# Minibinder variants against an HTH AsnC-type protein

The target was an HTH AsnC-type domain-containing protein from Bacillales. Its site comprised a helix bearing both hydrophobic and polar side chains, a threonine-rich strand, and nearby loop residues.

Target sequence: MDQIDLQILELLKHNARISFSELGRKVNMTQPAVSERVKRLEEKGVITGYRAVLSPDKMGKGVTAFILIQASHCDRLTAFAKQSQEVAEIYQVSGLYNFLMKIETASMKSLETFIYQCSEYGHTTTMTVLSIPLDQQA

Starting binder, a helical design of 84 residues: SRELRRVLRKFAELKREFAQLKERAKDHPKLVRKIAHLIADIERIGAEVDRALAAGDLKKAAQVLAFFEMLISVLRRIVNKGLA

Backbone model:
Amino acid sequence: MDQIDLQILELLKHNARISFSELGRKVNMTQPAVSERVKRLEEKGVITGYRAVLSPDKMGKGVTAFILIQASHCDRLTAFAKQSQEVAEIYQVSGLYNFLMKIETASMKSLETFIYQCSEYGHTTTMTVLSIPLDQQA
Amino acid sequence: SRELRRVLRKFAELKREFAQLKERAKDHPKLVRKIAHLIADIERIGAEVDRALAAGDLKKAAQVLAFFEMLISVLRRIVNKGLA
Repeated sequence: MDQIDLQILELLKHNARISFSELGRKVNMTQPAVSERVKRLEEKGVITGYRAVLSPDKMGKGVTAFILIQASHCDRLTAFAKQSQEVAEIYQVSGLYNFLMKIETASMKSLETFIYQCSEYGHTTTMTVLSIPLDQQA
Repeated sequence: SRELRRVLRKFAELKREFAQLKERAKDHPKLVRKIAHLIADIERIGAEVDRALAAGDLKKAAQVLAFFEMLISVLRRIVNKGLA
């Protein structure tokens, strides 16, 4: 992966809807040449996909929290989390807890219900998000 | 201020309920073990409300108080089910 590929990746990080014509102009390449580089980056798995970035607030999920859990049955917790529309991310982690979940939910009441359900899988600790001083994905 | 009085009144009410829930559970050792981590969390969040109030940060105090209330609601549900 060379410096031109890094420039292409940086431009796509900021605007994935940039045309290949404009991308070529910015990196001083023809459209076919840029298209071939992007295709290779996709085939190699450097670019893993394209997705819309959605506002949780505007999707009615304005409450964000992180839950650490010490789960006894990892497969059961994972299955539960995958079925939940409120679980944005789940990670198996090292330390005193073995899972970390990012929850995006409608209200403190729906968060309460989710935490109550999680208590069946192990001990939980919850951290509610008060603000996001830096959000590079937005 | 009117908002400060509302926050203080609600915080006092929630602290009383928290104490009552702990008292109801105290003679049920299996339940006490089940809720011990949640009790510790509620105590830490209550201290955060106290610190926000002491700093004069009423917006943060209100935000953390809503979280305090929610955790006490979780505790109430667990204690009620455990004593049923």

All structures and binding outcomes here were predicted, not measured. Each mutant was built from, and compared with, the best design at that point, called the template.

## Facing the target's helix and strand

R77->A shortened an arginine on binder helix 3 that formed a salt bridge with target E112 and lay against target Y116. I called it a predicted loss for binding. The mutant could not be placed reliably, plausibly because alanine offered neither the charge nor the reach.

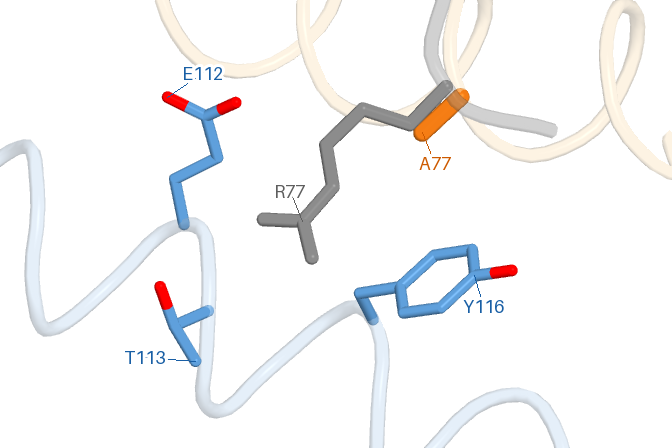
R77->A near target E112, T113 and Y116, with the old side chain gray, the new one orange and target residues blue. Here and below, any dashes link polar atoms that lie close in one sampled model; the text goes by what most predictions agree on, which may be fewer bonds.

F67->H replaced a helix 3 ring resting on target T126, M127 and T128. For predicted binding it was neutral, and the template stayed. Histidine hydrogen-bonded to target T128 and the T126 backbone, while binder Q63 gained a bond to the target L130 backbone. These bonds may have only offset the lost packing.

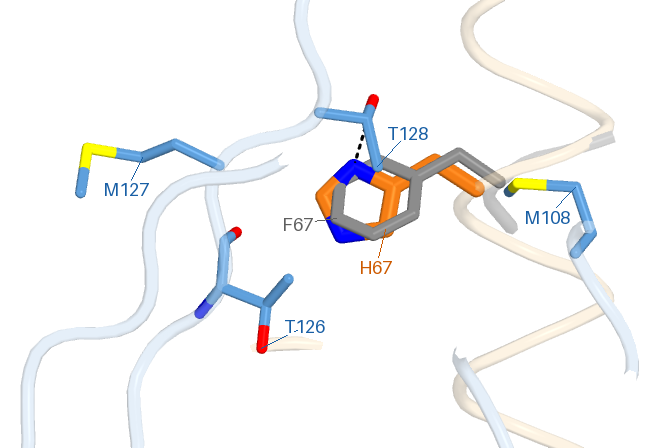
F67->H beside target M108, T126, M127 and T128.

D41->E + F67->H paired that histidine with a longer acid on helix 2, where aspartate had touched target T125. With both included, the binder was expected to outbind the template, and it became the new one. E41 reached the target T126 backbone, the previous mutant's hydrogen bonds reappeared, and binder H37 bonded to the target T124 backbone. Since histidine alone was neutral, glutamate's reach probably mattered, by itself or together with H67.

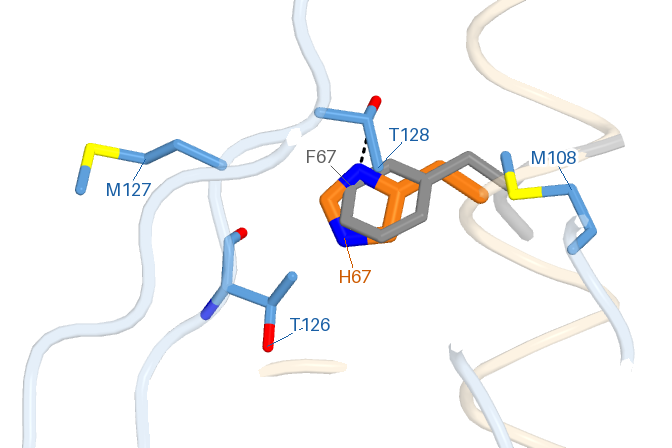
F67->H in the double mutant, with target M108, T126, M127 and T128.

R77->Y put a ring in place of the arginine, which now hydrogen-bonded to target T113 besides contacting E112 and Y116. The computed binding verdict: much worsened. No dependable binding arrangement emerged, suggesting that bulk could not substitute for a flexible, positive side chain.

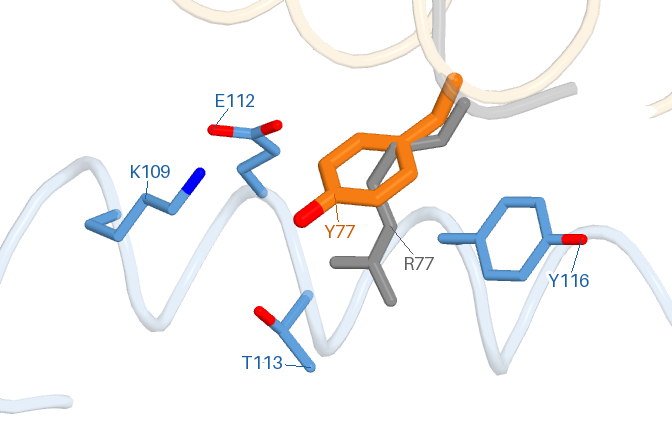
R77->Y near target K109, E112, T113 and Y116.

## The middle of helix 3

M70->I + V74->S altered two residues seated against target E112 and I115, with the methionine also reaching L111. By the model's reckoning, this was a far weaker binder than the template. Its placement was uncertain. A branched isoleucine and a small polar serine may have covered the target helix poorly, though their effects could not be separated.

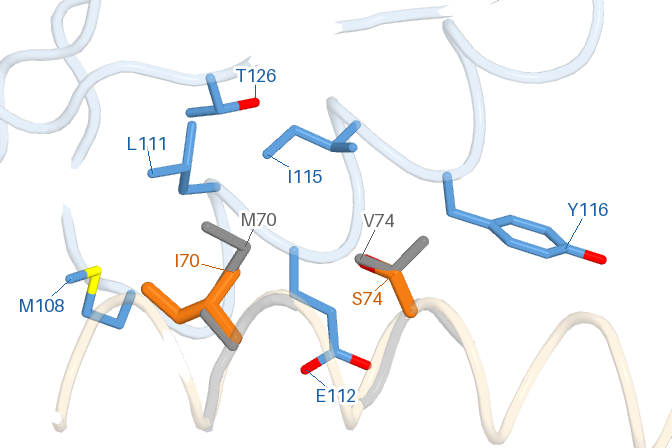
M70->I + V74->S laid onto the template's pose, with target M108, L111, E112, I115, Y116 and T126.

M70->R changed only the methionine lying against target L111, E112 and I115. I called it a heavy loss for predicted binding. The model found no convincing fit. Despite the acidic target E112 nearby, a charge was probably costly to bury in this largely hydrophobic patch.

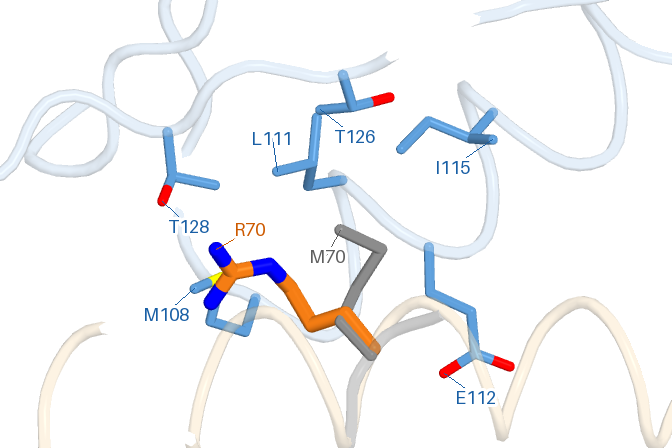
M70->R laid onto the template's pose, with target M108, L111, E112, I115, T126 and T128.

## The target's loops and the rim

V64->A trimmed a helix 3 residue that only grazed target L130. For modelled binding it was neutral, and it was not kept. Alanine made no lasting contact, binder K60 left target L130, and the bonds from binder Q63 to target L130 and binder H67 to target T128 disappeared. The contacts did not explain why this cost so little.

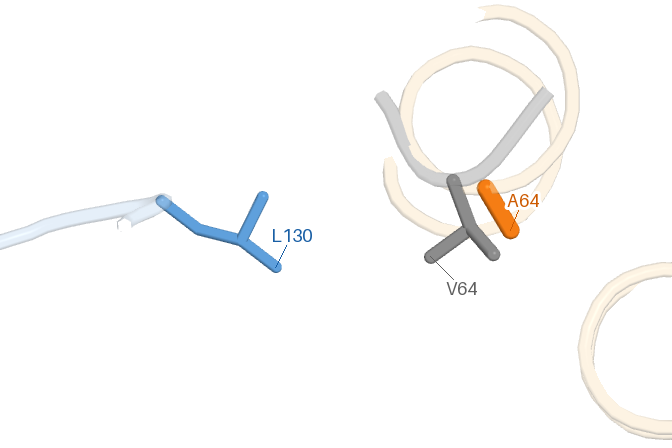
V64->A beside target L130.

H37->R + K81->R changed both contacting helices. H37 had touched target Y97 and H123 and bonded to the T124 backbone, while K81 brushed target Y116. With this pair included, the binder was expected to fall far short of the template. No trustworthy complex resulted. Losing the well-connected histidine seemed the likelier cause, but neither change was tested alone.

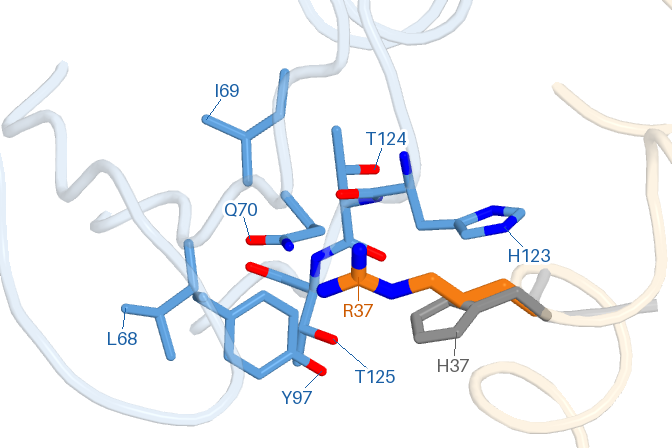
H37->R laid onto the template's pose, with target L68, I69, Q70, Y97, H123, T124 and T125.

Q63->I replaced a helix 3 glutamine that leaned on target L130 and hydrogen-bonded to its backbone. The predicted binding verdict: worsened. Isoleucine still touched that leucine, and binder A66 met target M108, but this packing apparently did not repay the lost hydrogen bond.

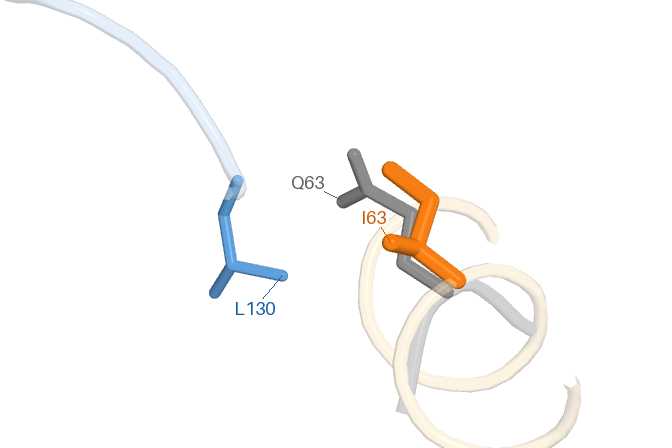
Q63->I beside target L130.

## Along the target's strand

H67->W + S73->K replaced the histidine bonded to target T126 and T128, and a helix 3 serine touching target E112. By the model's reckoning, the mutant bound more weakly than the template. Tryptophan lay across target T126, M127 and T128 without those bonds, and lysine still met E112. Binder K60 lost its contact with target L130, and binder Q63 its bond there. Poorer hydrogen bonding was a plausible cause, although the lysine may have contributed.

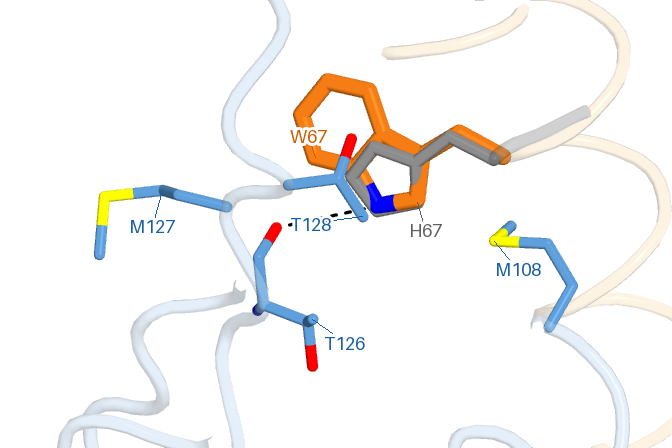
H67->W beside target M108, T126, M127 and T128.

R2->P + L38->K + G82->A changed one residue in each binder helix, none in steady contact with the target. I called the trio a predicted win, and it became the template. K38 hydrogen-bonded to both the backbone and the side chain of target T124, while P2 and A82 stayed out of contact. Lysine's long reach and amino group offered a likely explanation, but the other changes could have helped through the binder's fold.

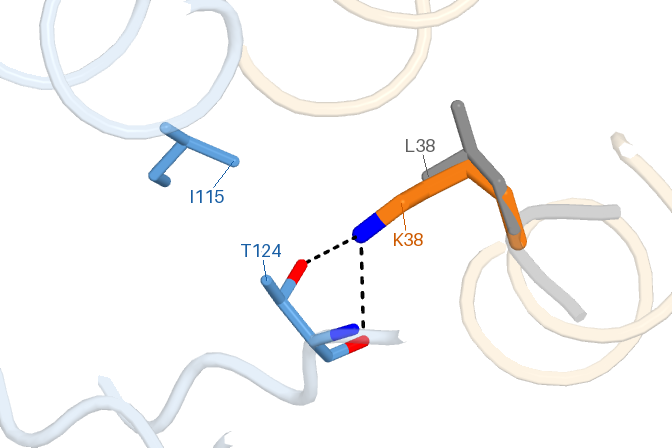
L38->K with target I115 and T124.

## The contact face of helix 3

M70->K put a charge where methionine nestled among target M108, L111, E112 and I115. For predicted binding it was severely detrimental. The binder had no well-defined position on the target. As with arginine, a long chain apparently did not suit this patch when it ended in a charge.

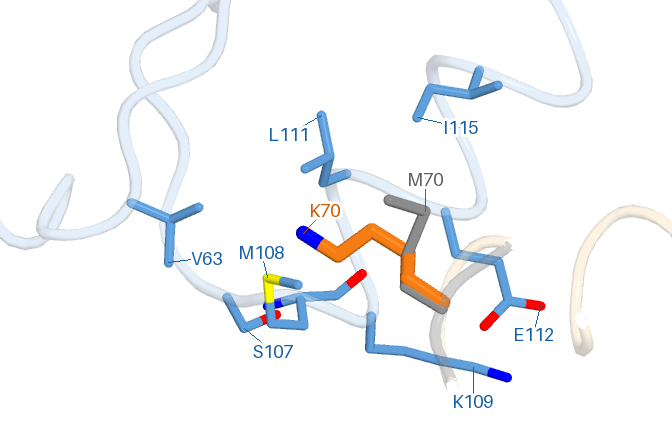
M70->K laid onto the template's pose, with target V63, S107, M108, K109, L111, E112 and I115.

K81->Q removed the charge from a residue that skimmed target Y116. With it included, the binder was expected to track the template closely, and it was not adopted. Glutamine made the same glancing contact, suggesting that this position contributed little.

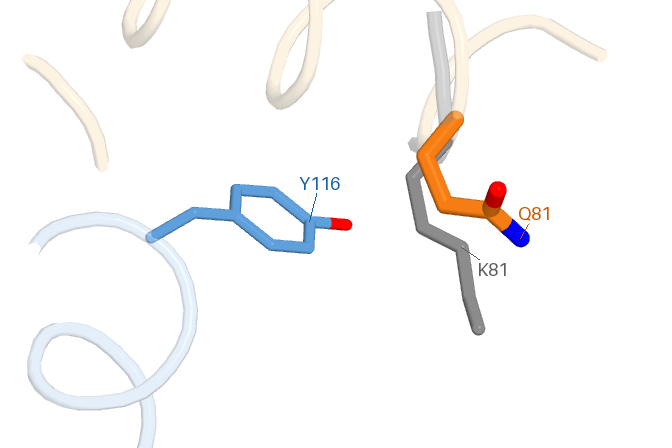
K81->Q beside target Y116.

R77->K + K81->E exchanged the arginine engaging target E112, T113 and Y116, and reversed the charge of the lysine at the fringe of Y116. The modelled binding verdict: worsened. K77 still met the tyrosine but lost the salt bridge and hydrogen bond, while E81 remained marginal. Arginine's length and forked tip probably mattered beyond its charge, though an effect of E81 could not be excluded.

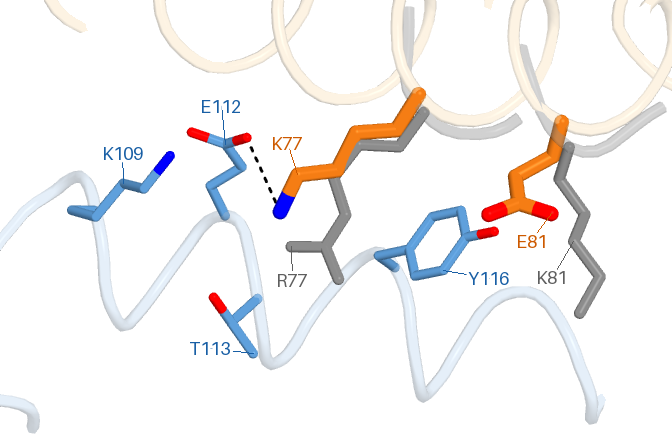
R77->K + K81->E near target K109, E112, T113 and Y116.

S73->G removed a small side chain that sat against target E112. By the model's reckoning, this was a stronger binder than the template, and it was carried forward. Glycine hardly reached the glutamate. It may have relieved crowding, but the contacts did not explain the gain, and glycine usually destabilizes a helix.

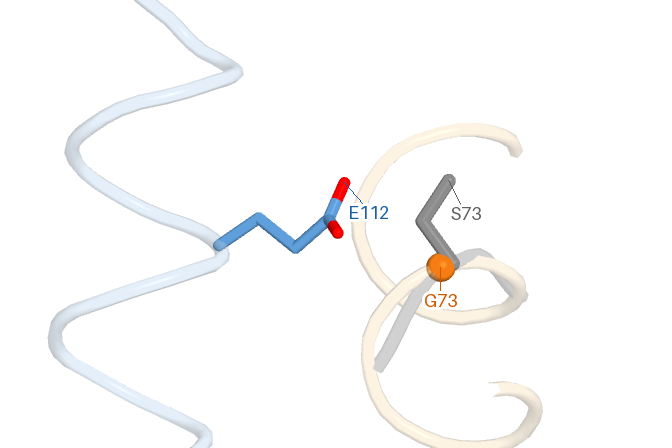
S73->G beside target E112.

K60->R enlarged a basic residue resting against target L130. I called it neutral for predicted binding, and lysine stayed. Arginine made only faint contact with the leucine, which suggested that this packing was dispensable.

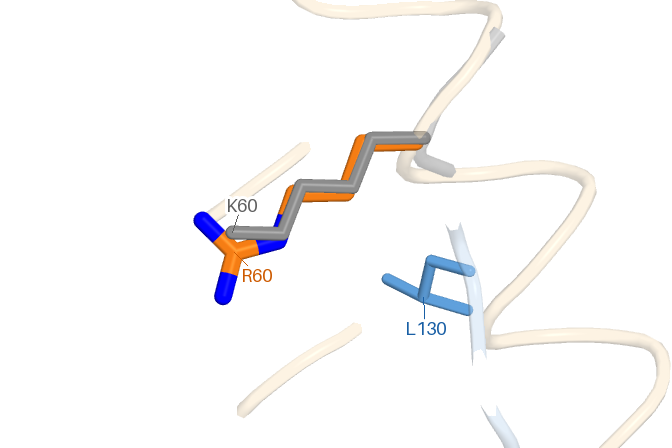
K60->R beside target L130.

## The whole interface

The best design carried R2->P + L38->K + D41->E + F67->H + S73->G + G82->A. It was predicted to bind far better than the start, with a confidently modelled interface.

Its sequence: SPELRRVLRKFAELKREFAQLKERAKDHPKLVRKIAHKIAEIERIGAEVDRALAAGDLKKAAQVLAHFEMLIGVLRRIVNKALA

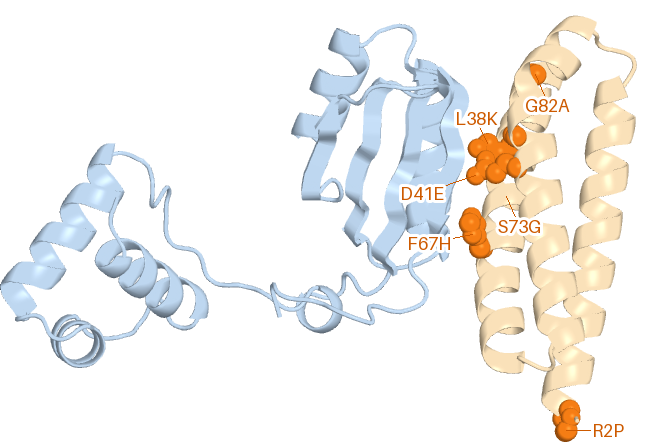
The final complex, with the target pale blue, the binder pale orange and side chains differing from the start as orange spheres.

Along the target's strand and adjoining loop, the predictions favored polar side chains able to reach the backbone: binder H37 and K38 to target T124, binder E41 and H67 to target T126, and binder Q63 to target L130. Against the target's helix, they favored a design with hydrophobic M70, V74 and I78, glycine at 73, and R77 paired with target E112. Support for binder H37, K38, E41, H67 and V74 came from combined changes, and I78 was never varied.

Binder positions 60, 64 and 81 each tolerated a modest change. The predictions argued against a positive charge at 70, replacing the arginine at 77, or trading the hydrogen bond at 63 for hydrophobic contact alone.